Client: The target is a bacterial methylmalonyl-CoA epimerase, possibly just one domain of it, and the binder is a nanobody.

The target sequence is: MNLTLHHIGVLVKSIPESAAFYLQMGYELRSQIIHDPTQTAYVQFLKLPTDRSYLELISPDRPDGRLNNALQKGGGLNHVCYSTNDIDGCSAWLRDTGFFLIAEPVAAVAFDGRRVAWFRGRDRLLVELVEAGSEGAL

The starting nanobody is: QVQLVESGGGLVQPGGSLRLSCAASRSVSDFYYMGWYRQAPGKERESVASHTSSGSTNYADSVKGRFTISRDNAKNTVYLQMNSLKPEDTAVYYCTTLGAEQDGLSWGQGTQVTVSS

Folding the sequences together gives this model.
Amino acid sequence: MNLTLHHIGVLVKSIPESAAFYLQMGYELRSQIIHDPTQTAYVQFLKLPTDRSYLELISPDRPDGRLNNALQKGGGLNHVCYSTNDIDGCSAWLRDTGFFLIAEPVAAVAFDGRRVAWFRGRDRLLVELVEAGSEGAL
Amino acid sequence: QVQLVESGGGLVQPGGSLRLSCAASRSVSDFYYMGWYRQAPGKERESVASHTSSGSTNYADSVKGRFTISRDNAKNTVYLQMNSLKPEDTAVYYCTTLGAEQDGLSWGQGTQVTVSS
């Protein structure tokens, strides 16, 4: 099983306001703001030029729901995402090793239909899997 | 859509000064981020100076102490004061902003700065 850290998700109140500070830290914007209604979120990807992984800024797309509840509790570090060439196999392995399935693999807008899956670890770590993209893709 | 127009570039001798201006089509008080980038021939675009709505200011190490970013809200203008100019400061300088309802950075068309004896 080969996993690569794809991104760290950070839950914020305002994506453009938060992005301003990351730009000063040397991050580059690597996407526009993307609305994914299935994930109930707006997202934007940023990257330090020397990093292999992204920072994903996330804000809720609606005033009620799990992301808004988490934001009311302070937001911040929300999840880690790993890229995989075998999302179904990795998902099965996570379930067998004590991760709790939150969401089966489903197509994601941010990744042009590449599937994502969600798990909760026994240490409360929120884990996302994403299907590996071609070179140059998010 | 935000329109940005840079001016004030030109040819200057080493040790000289220039002040770049960036006129914005919206109030500069509305931006979360305002910045200057530059691109020299054959090089990637790099950040030079930036200012956030919270008052944070940042400079590239190569320009610290020589360049100053500022704004004039009454004129909807962002400035870059460039002092003690060096040949390595030769580049096209771009103004950029990020504000509410923007999906990404807005950019001007650039102004040429040439530092040559």

Where do they meet?

Consultant: The site centres on a target helix carrying P16, E17, A20, L23 and Q24, and extends to loop residues L29, Q32 and I33 and strand residue Q44. The nanobody's CDR1 lies against the helix, CDR2 gathers around Q24, and CDR3 reaches from P16 to the loop. Numbering is sequential along each chain, not by an antibody scheme. All structures and outcomes here are computed, with designs judged at the predicted interface, and none is measured. Each mutant is compared with the reference, the best design up to that point.

Client: What does L105->I do in the nanobody's CDR3?

Consultant: It ranks far lower than the starting design. L105 rests against the target's L23 and L29, whereas the isoleucine mutant has no reliable predicted pose. Isoleucine is just as hydrophobic but branches closer to the backbone, so this patch probably depends on leucine's shape.

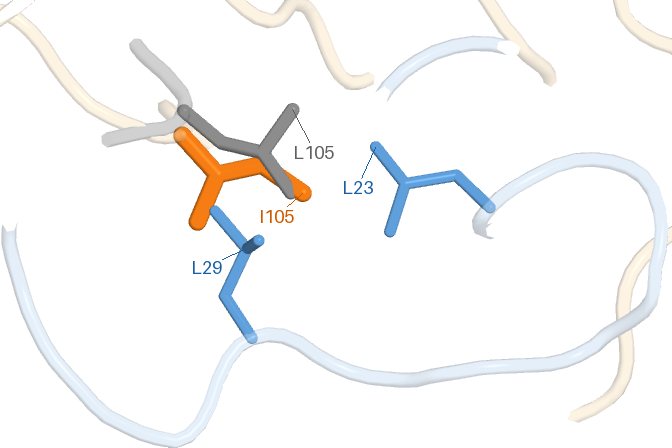
L105->I beside target L23 and L29, with the old side chain gray, the new one orange and target residues blue. In every panel, a dashed line is a polar contact in that particular model; some don't hold up in repeat predictions, and the text doesn't count them.

Client: What about Y33->N in CDR1?

Consultant: This mutant ranks far lower. The nanobody's Y33 lies across A20, L23 and Q24 of the target helix, and with asparagine the complex cannot be modelled with confidence. A short polar amide is presumably a poor substitute for a broad ring on this largely nonpolar surface.

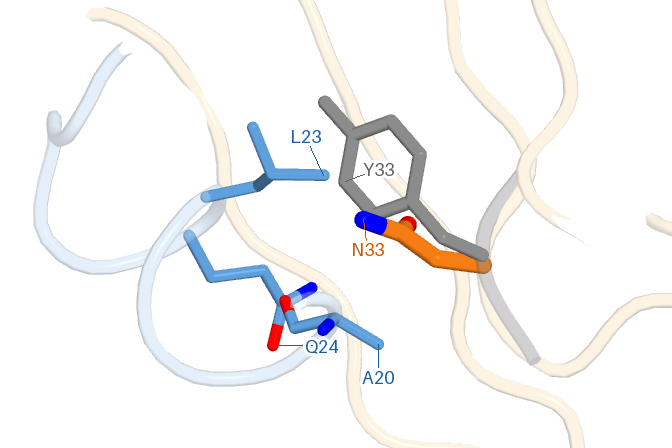
Y33->N laid onto the reference pose, with target A20, L23 and Q24.

Client: And Y33->L, at the same position?

Consultant: That also ranks far lower, and no dependable pose replaces tyrosine's contacts with the helix. Since leucine is nonpolar, hydrophobicity alone seems insufficient; the ring's reach and flat face may be what count.

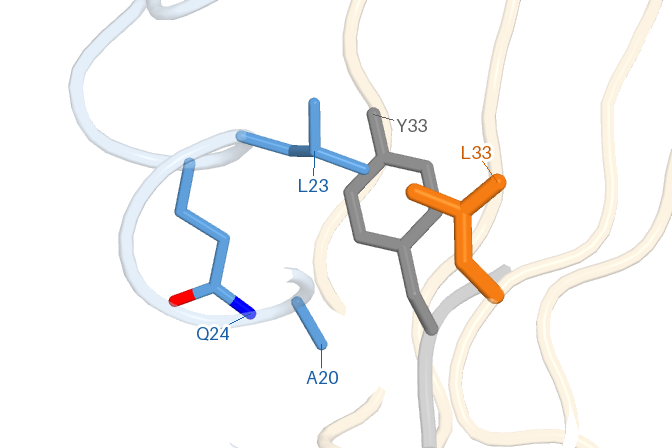
Y33->L with target A20, L23 and Q24.

Client: How does S50->N fare in CDR2?

Consultant: It falls far lower in the ranking. The nanobody's S50 hydrogen-bonds with target Q24, with both backbone and side-chain atoms involved, while the mutant's placement is uncertain. Asparagine can form hydrogen bonds too, but its larger amide probably cannot match the geometry of serine's hydroxyl.

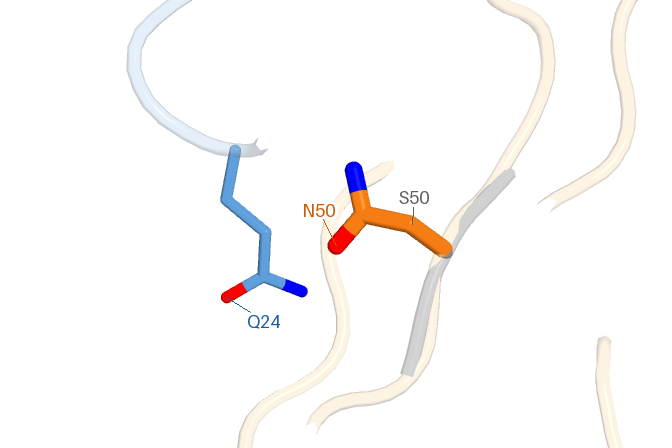
S50->N laid onto the reference pose, with target Q24.

Client: What happens with Y32->K in CDR1?

Consultant: The mutant ranks far lower. The nanobody's Y32 sits against target P16 and E17. Lysine might in principle pair with that glutamate, but no convincing pose emerges. Aromatic rings stack well on proline, and losing that fit is a plausible cause.

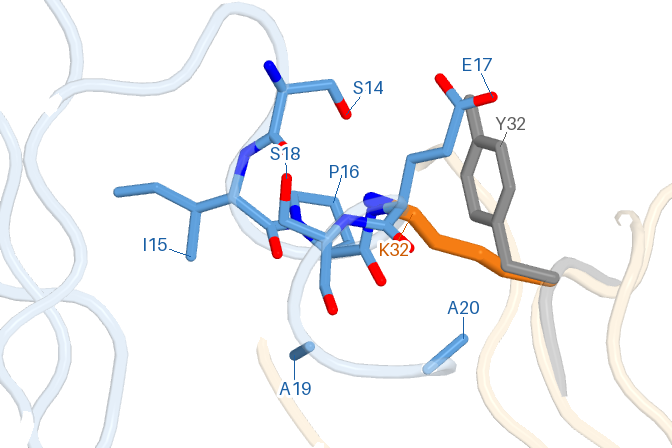
Y32->K laid onto the reference pose, with target residues S14 through A20.

Client: And T52->I in CDR2?

Consultant: This one ranks higher and becomes the reference. Threonine and isoleucine both touch the target's A20 and Q24, so the partners are unchanged. Isoleucine keeps the branched shape while trading a hydroxyl for more hydrocarbon, which likely suits alanine's methyl group and the nonpolar stem of glutamine.

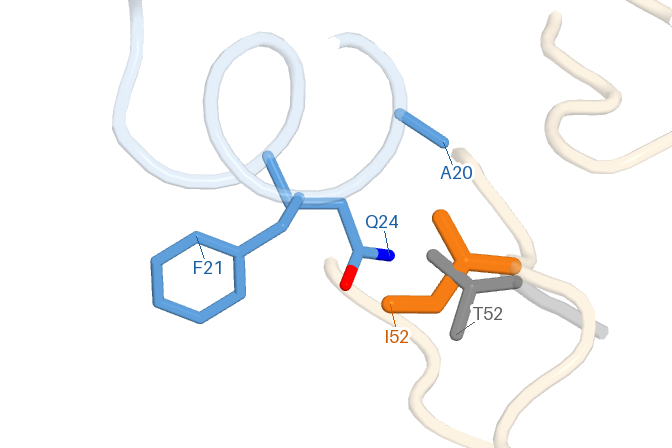
T52->I with target A20, F21 and Q24.

Client: With I52 in place, what does D103->L do in CDR3?

Consultant: It ranks higher, so the reference now carries T52->I + D103->L. In the previous reference, the nanobody's D103 touches target I33, forms a backbone-to-backbone hydrogen bond with it, and has a backbone-mediated bond with Q44. Leucine retains all this and also lies against target Q32. The gain may come from that contact or from removing a charge beside the nonpolar I33.

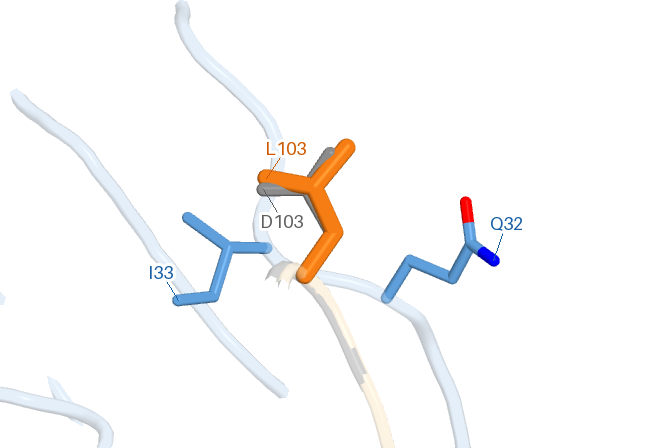
D103->L with target Q32 and I33.

Client: How about S50->E?

Consultant: It ranks far lower than the new reference. In place of the serine's hydrogen bonds with target Q24, there is no trustworthy arrangement of the pair. Glutamate is longer and charged, and probably cannot be accommodated where the small hydroxyl sits.

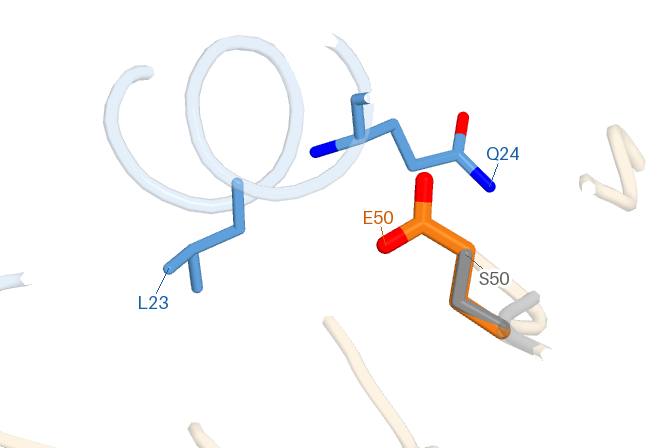
S50->E laid onto the reference pose, with target L23 and Q24.

Client: What comes of S56->H, also in CDR2?

Consultant: The ranking stays about level, and the reference keeps its serine. The nanobody's S56 bonds to target Q24 through both backbone and side-chain interactions; with histidine, only the backbone-mediated bond remains. The lost hydrogen bond appears dispensable, or else histidine compensates in a way the contacts do not reveal.

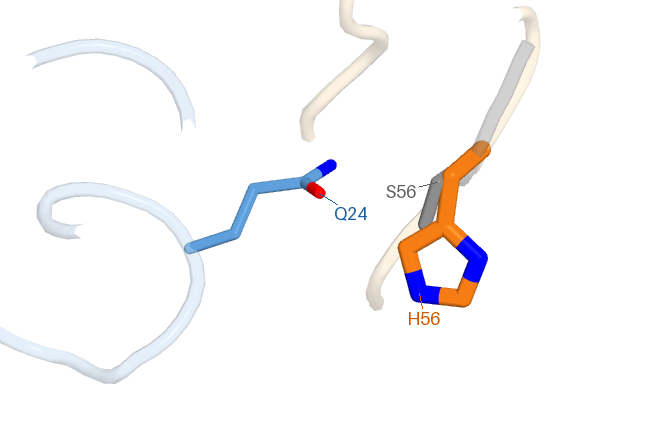
S56->H with target Q24.

Client: Back in CDR1, what about Y32->L?

Consultant: That ranks far lower. Leucine still touches target P16 and E17, as tyrosine does, so the contacts alone do not explain the drop. Taken with the lysine mutant, it suggests that a flat aromatic face suits this end of the helix better than an aliphatic chain.

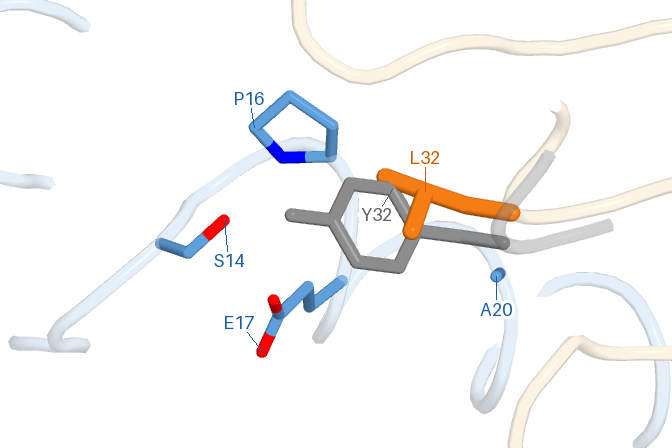
Y32->L with target S14, P16, E17 and A20.

Client: And M34->V, further along CDR1?

Consultant: It ranks about the same and is not carried forward. Neither methionine nor valine at this nanobody position keeps up any contact with the target, which fits the lack of change.

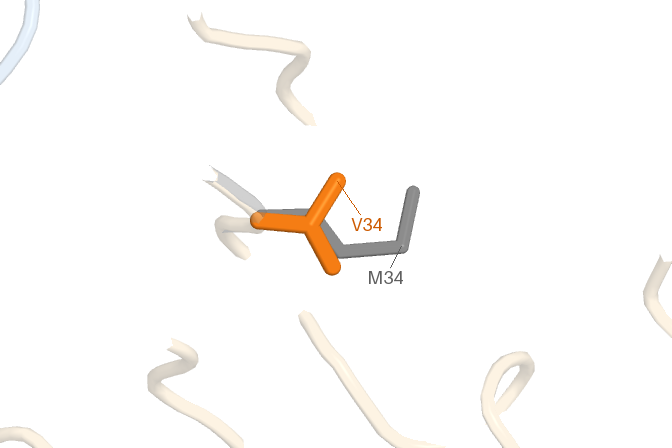
M34->V, with no target residue near enough to be drawn.

Client: What does L98->W do in CDR3?

Consultant: It puts the design far lower. The nanobody's L98 nestles against target P16, but the tryptophan mutant yields no credible pose. Although aromatic rings can suit proline, this much bulkier side chain probably lacks room between CDR3 and the helix.

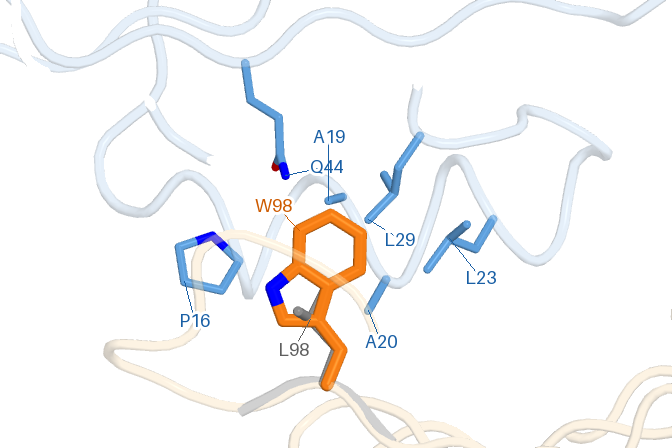
L98->W laid onto the reference pose, with target P16, A19, A20, L23, L29 and Q44.

Client: How does S50->F compare?

Consultant: Far lower than the reference, with its position on the target unresolved. Phenylalanine has no hydroxyl to offer target Q24, and its ring likely crowds the spot where serine makes its hydrogen bonds.

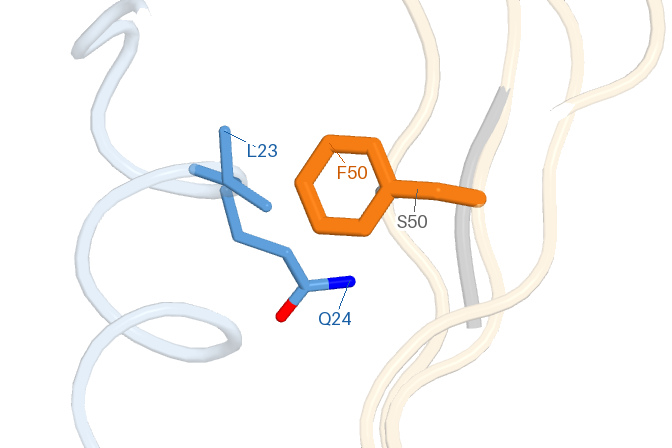
S50->F laid onto the reference pose, with target L23 and Q24.

Client: What about L103->N?

Consultant: The two rank about equally, and leucine stays. Asparagine preserves the contacts with target Q32 and I33 and the backbone-mediated bonds with I33 and Q44. It resembles the original aspartate in size but is neutral, so the earlier gain may owe more to shedding the charge than to adding hydrophobicity.

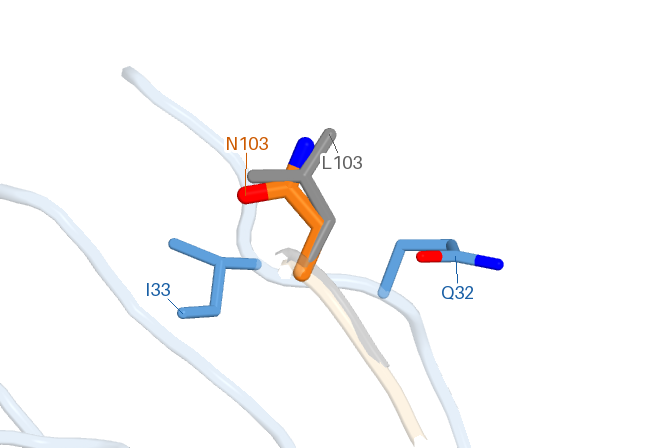
L103->N with target Q32 and I33.

Client: And S50->A?

Consultant: This mutant ranks far lower. Alanine only grazes target Q24, and the hydrogen bonds seen with serine are gone. Crowding cannot readily explain a loss with a smaller residue, so the hydroxyl itself seems important. With the asparagine, glutamate and phenylalanine mutants, this points to a need for both small size and hydrogen bonding.

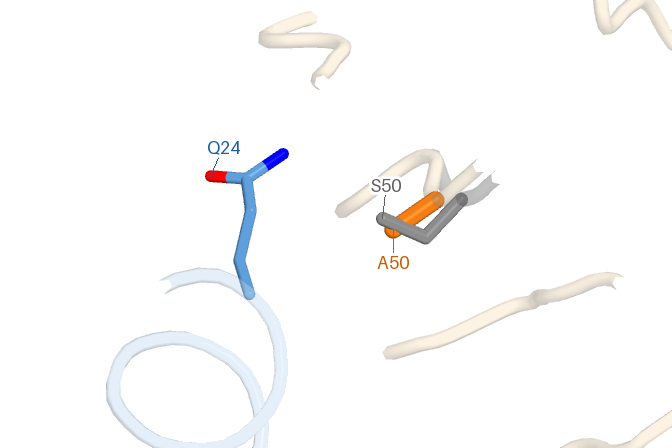
S50->A with target Q24.

Client: What happens with L103->F?

Consultant: It ranks lower. Phenylalanine keeps the contact with target I33 and the backbone-mediated bonds with I33 and Q44, but loses leucine's contact with target Q32. The nanobody's neighbouring G104 gains a backbone hydrogen bond with Q32, evidently without making up the difference. The ring may be too bulky to settle as leucine and asparagine do.

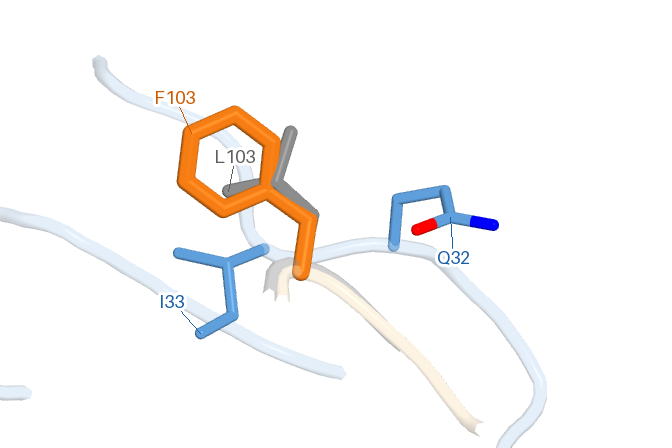
L103->F with target Q32 and I33.

Client: How does Y33->K fare?

Consultant: It ranks far lower. In the current reference, the nanobody's Y33 covers target A20 and L23; with lysine, the prediction settles on no firm pose. A flexible, charged chain seems ill suited to that nonpolar patch, and like asparagine and leucine it lacks tyrosine's ring.

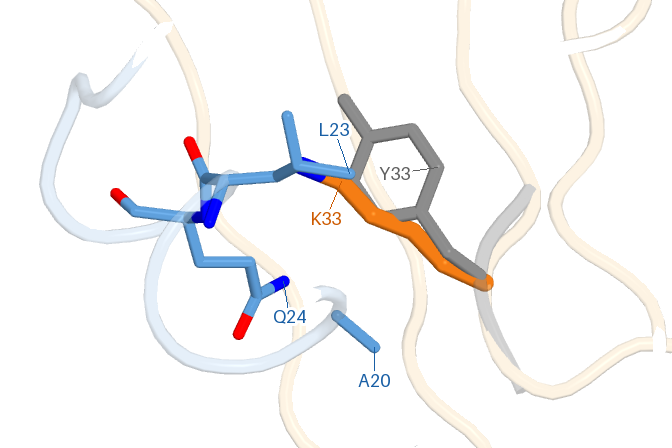
Y33->K laid onto the reference pose, with target A20, L23 and Q24.

Client: Which design comes out best overall?

Consultant: The one with T52->I + D103->L. It ranks far higher than the start, though its predicted interface is only moderately confident and whether it really binds is unknown.

Its sequence is: QVQLVESGGGLVQPGGSLRLSCAASRSVSDFYYMGWYRQAPGKERESVASHISSGSTNYADSVKGRFTISRDNAKNTVYLQMNSLKPEDTAVYYCTTLGAEQLGLSWGQGTQVTVSS

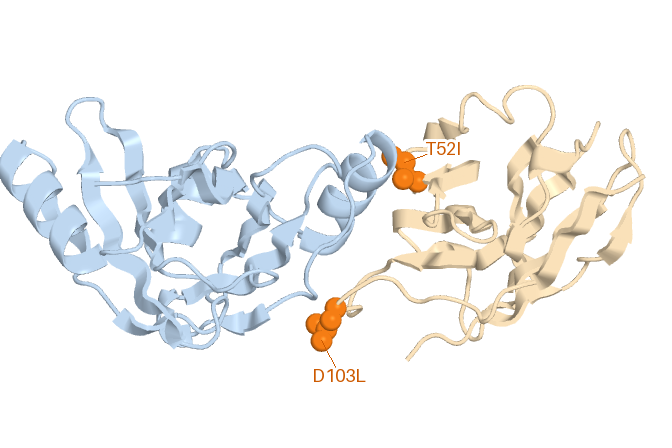
The final complex, with the target pale blue, the nanobody pale orange and the side chains that differ from the start as orange spheres.

Client: So what does this target want from a binder?

Consultant: The predictions favor closely fitted cover for the helix and its neighbouring loop. On the nanobody, that means tyrosine at 32 against target P16 and E17, tyrosine at 33 over A20 and L23, leucine at 98 against P16, and leucine at 105 against L23 and L29.

Around target Q24, they favor serine's small hydroxyl at nanobody position 50 and the more hydrophobic isoleucine at 52. The nanobody's N58 also hydrogen-bonds to the backbone of Q24, though no mutant tests it. Position 56 tolerates histidine, and position 34, which makes no steady contact, tolerates valine. At 103, a neutral, medium-sized residue such as leucine or asparagine does best, touching target Q32 and I33 while keeping the backbone-mediated bonds with I33 and Q44.

The changes to avoid, on these predictions, are swapping either tyrosine for a nonaromatic residue, enlarging S50 or removing its hydroxyl, putting tryptophan at 98 or isoleucine at 105, and placing a negative charge or a bulky ring at 103.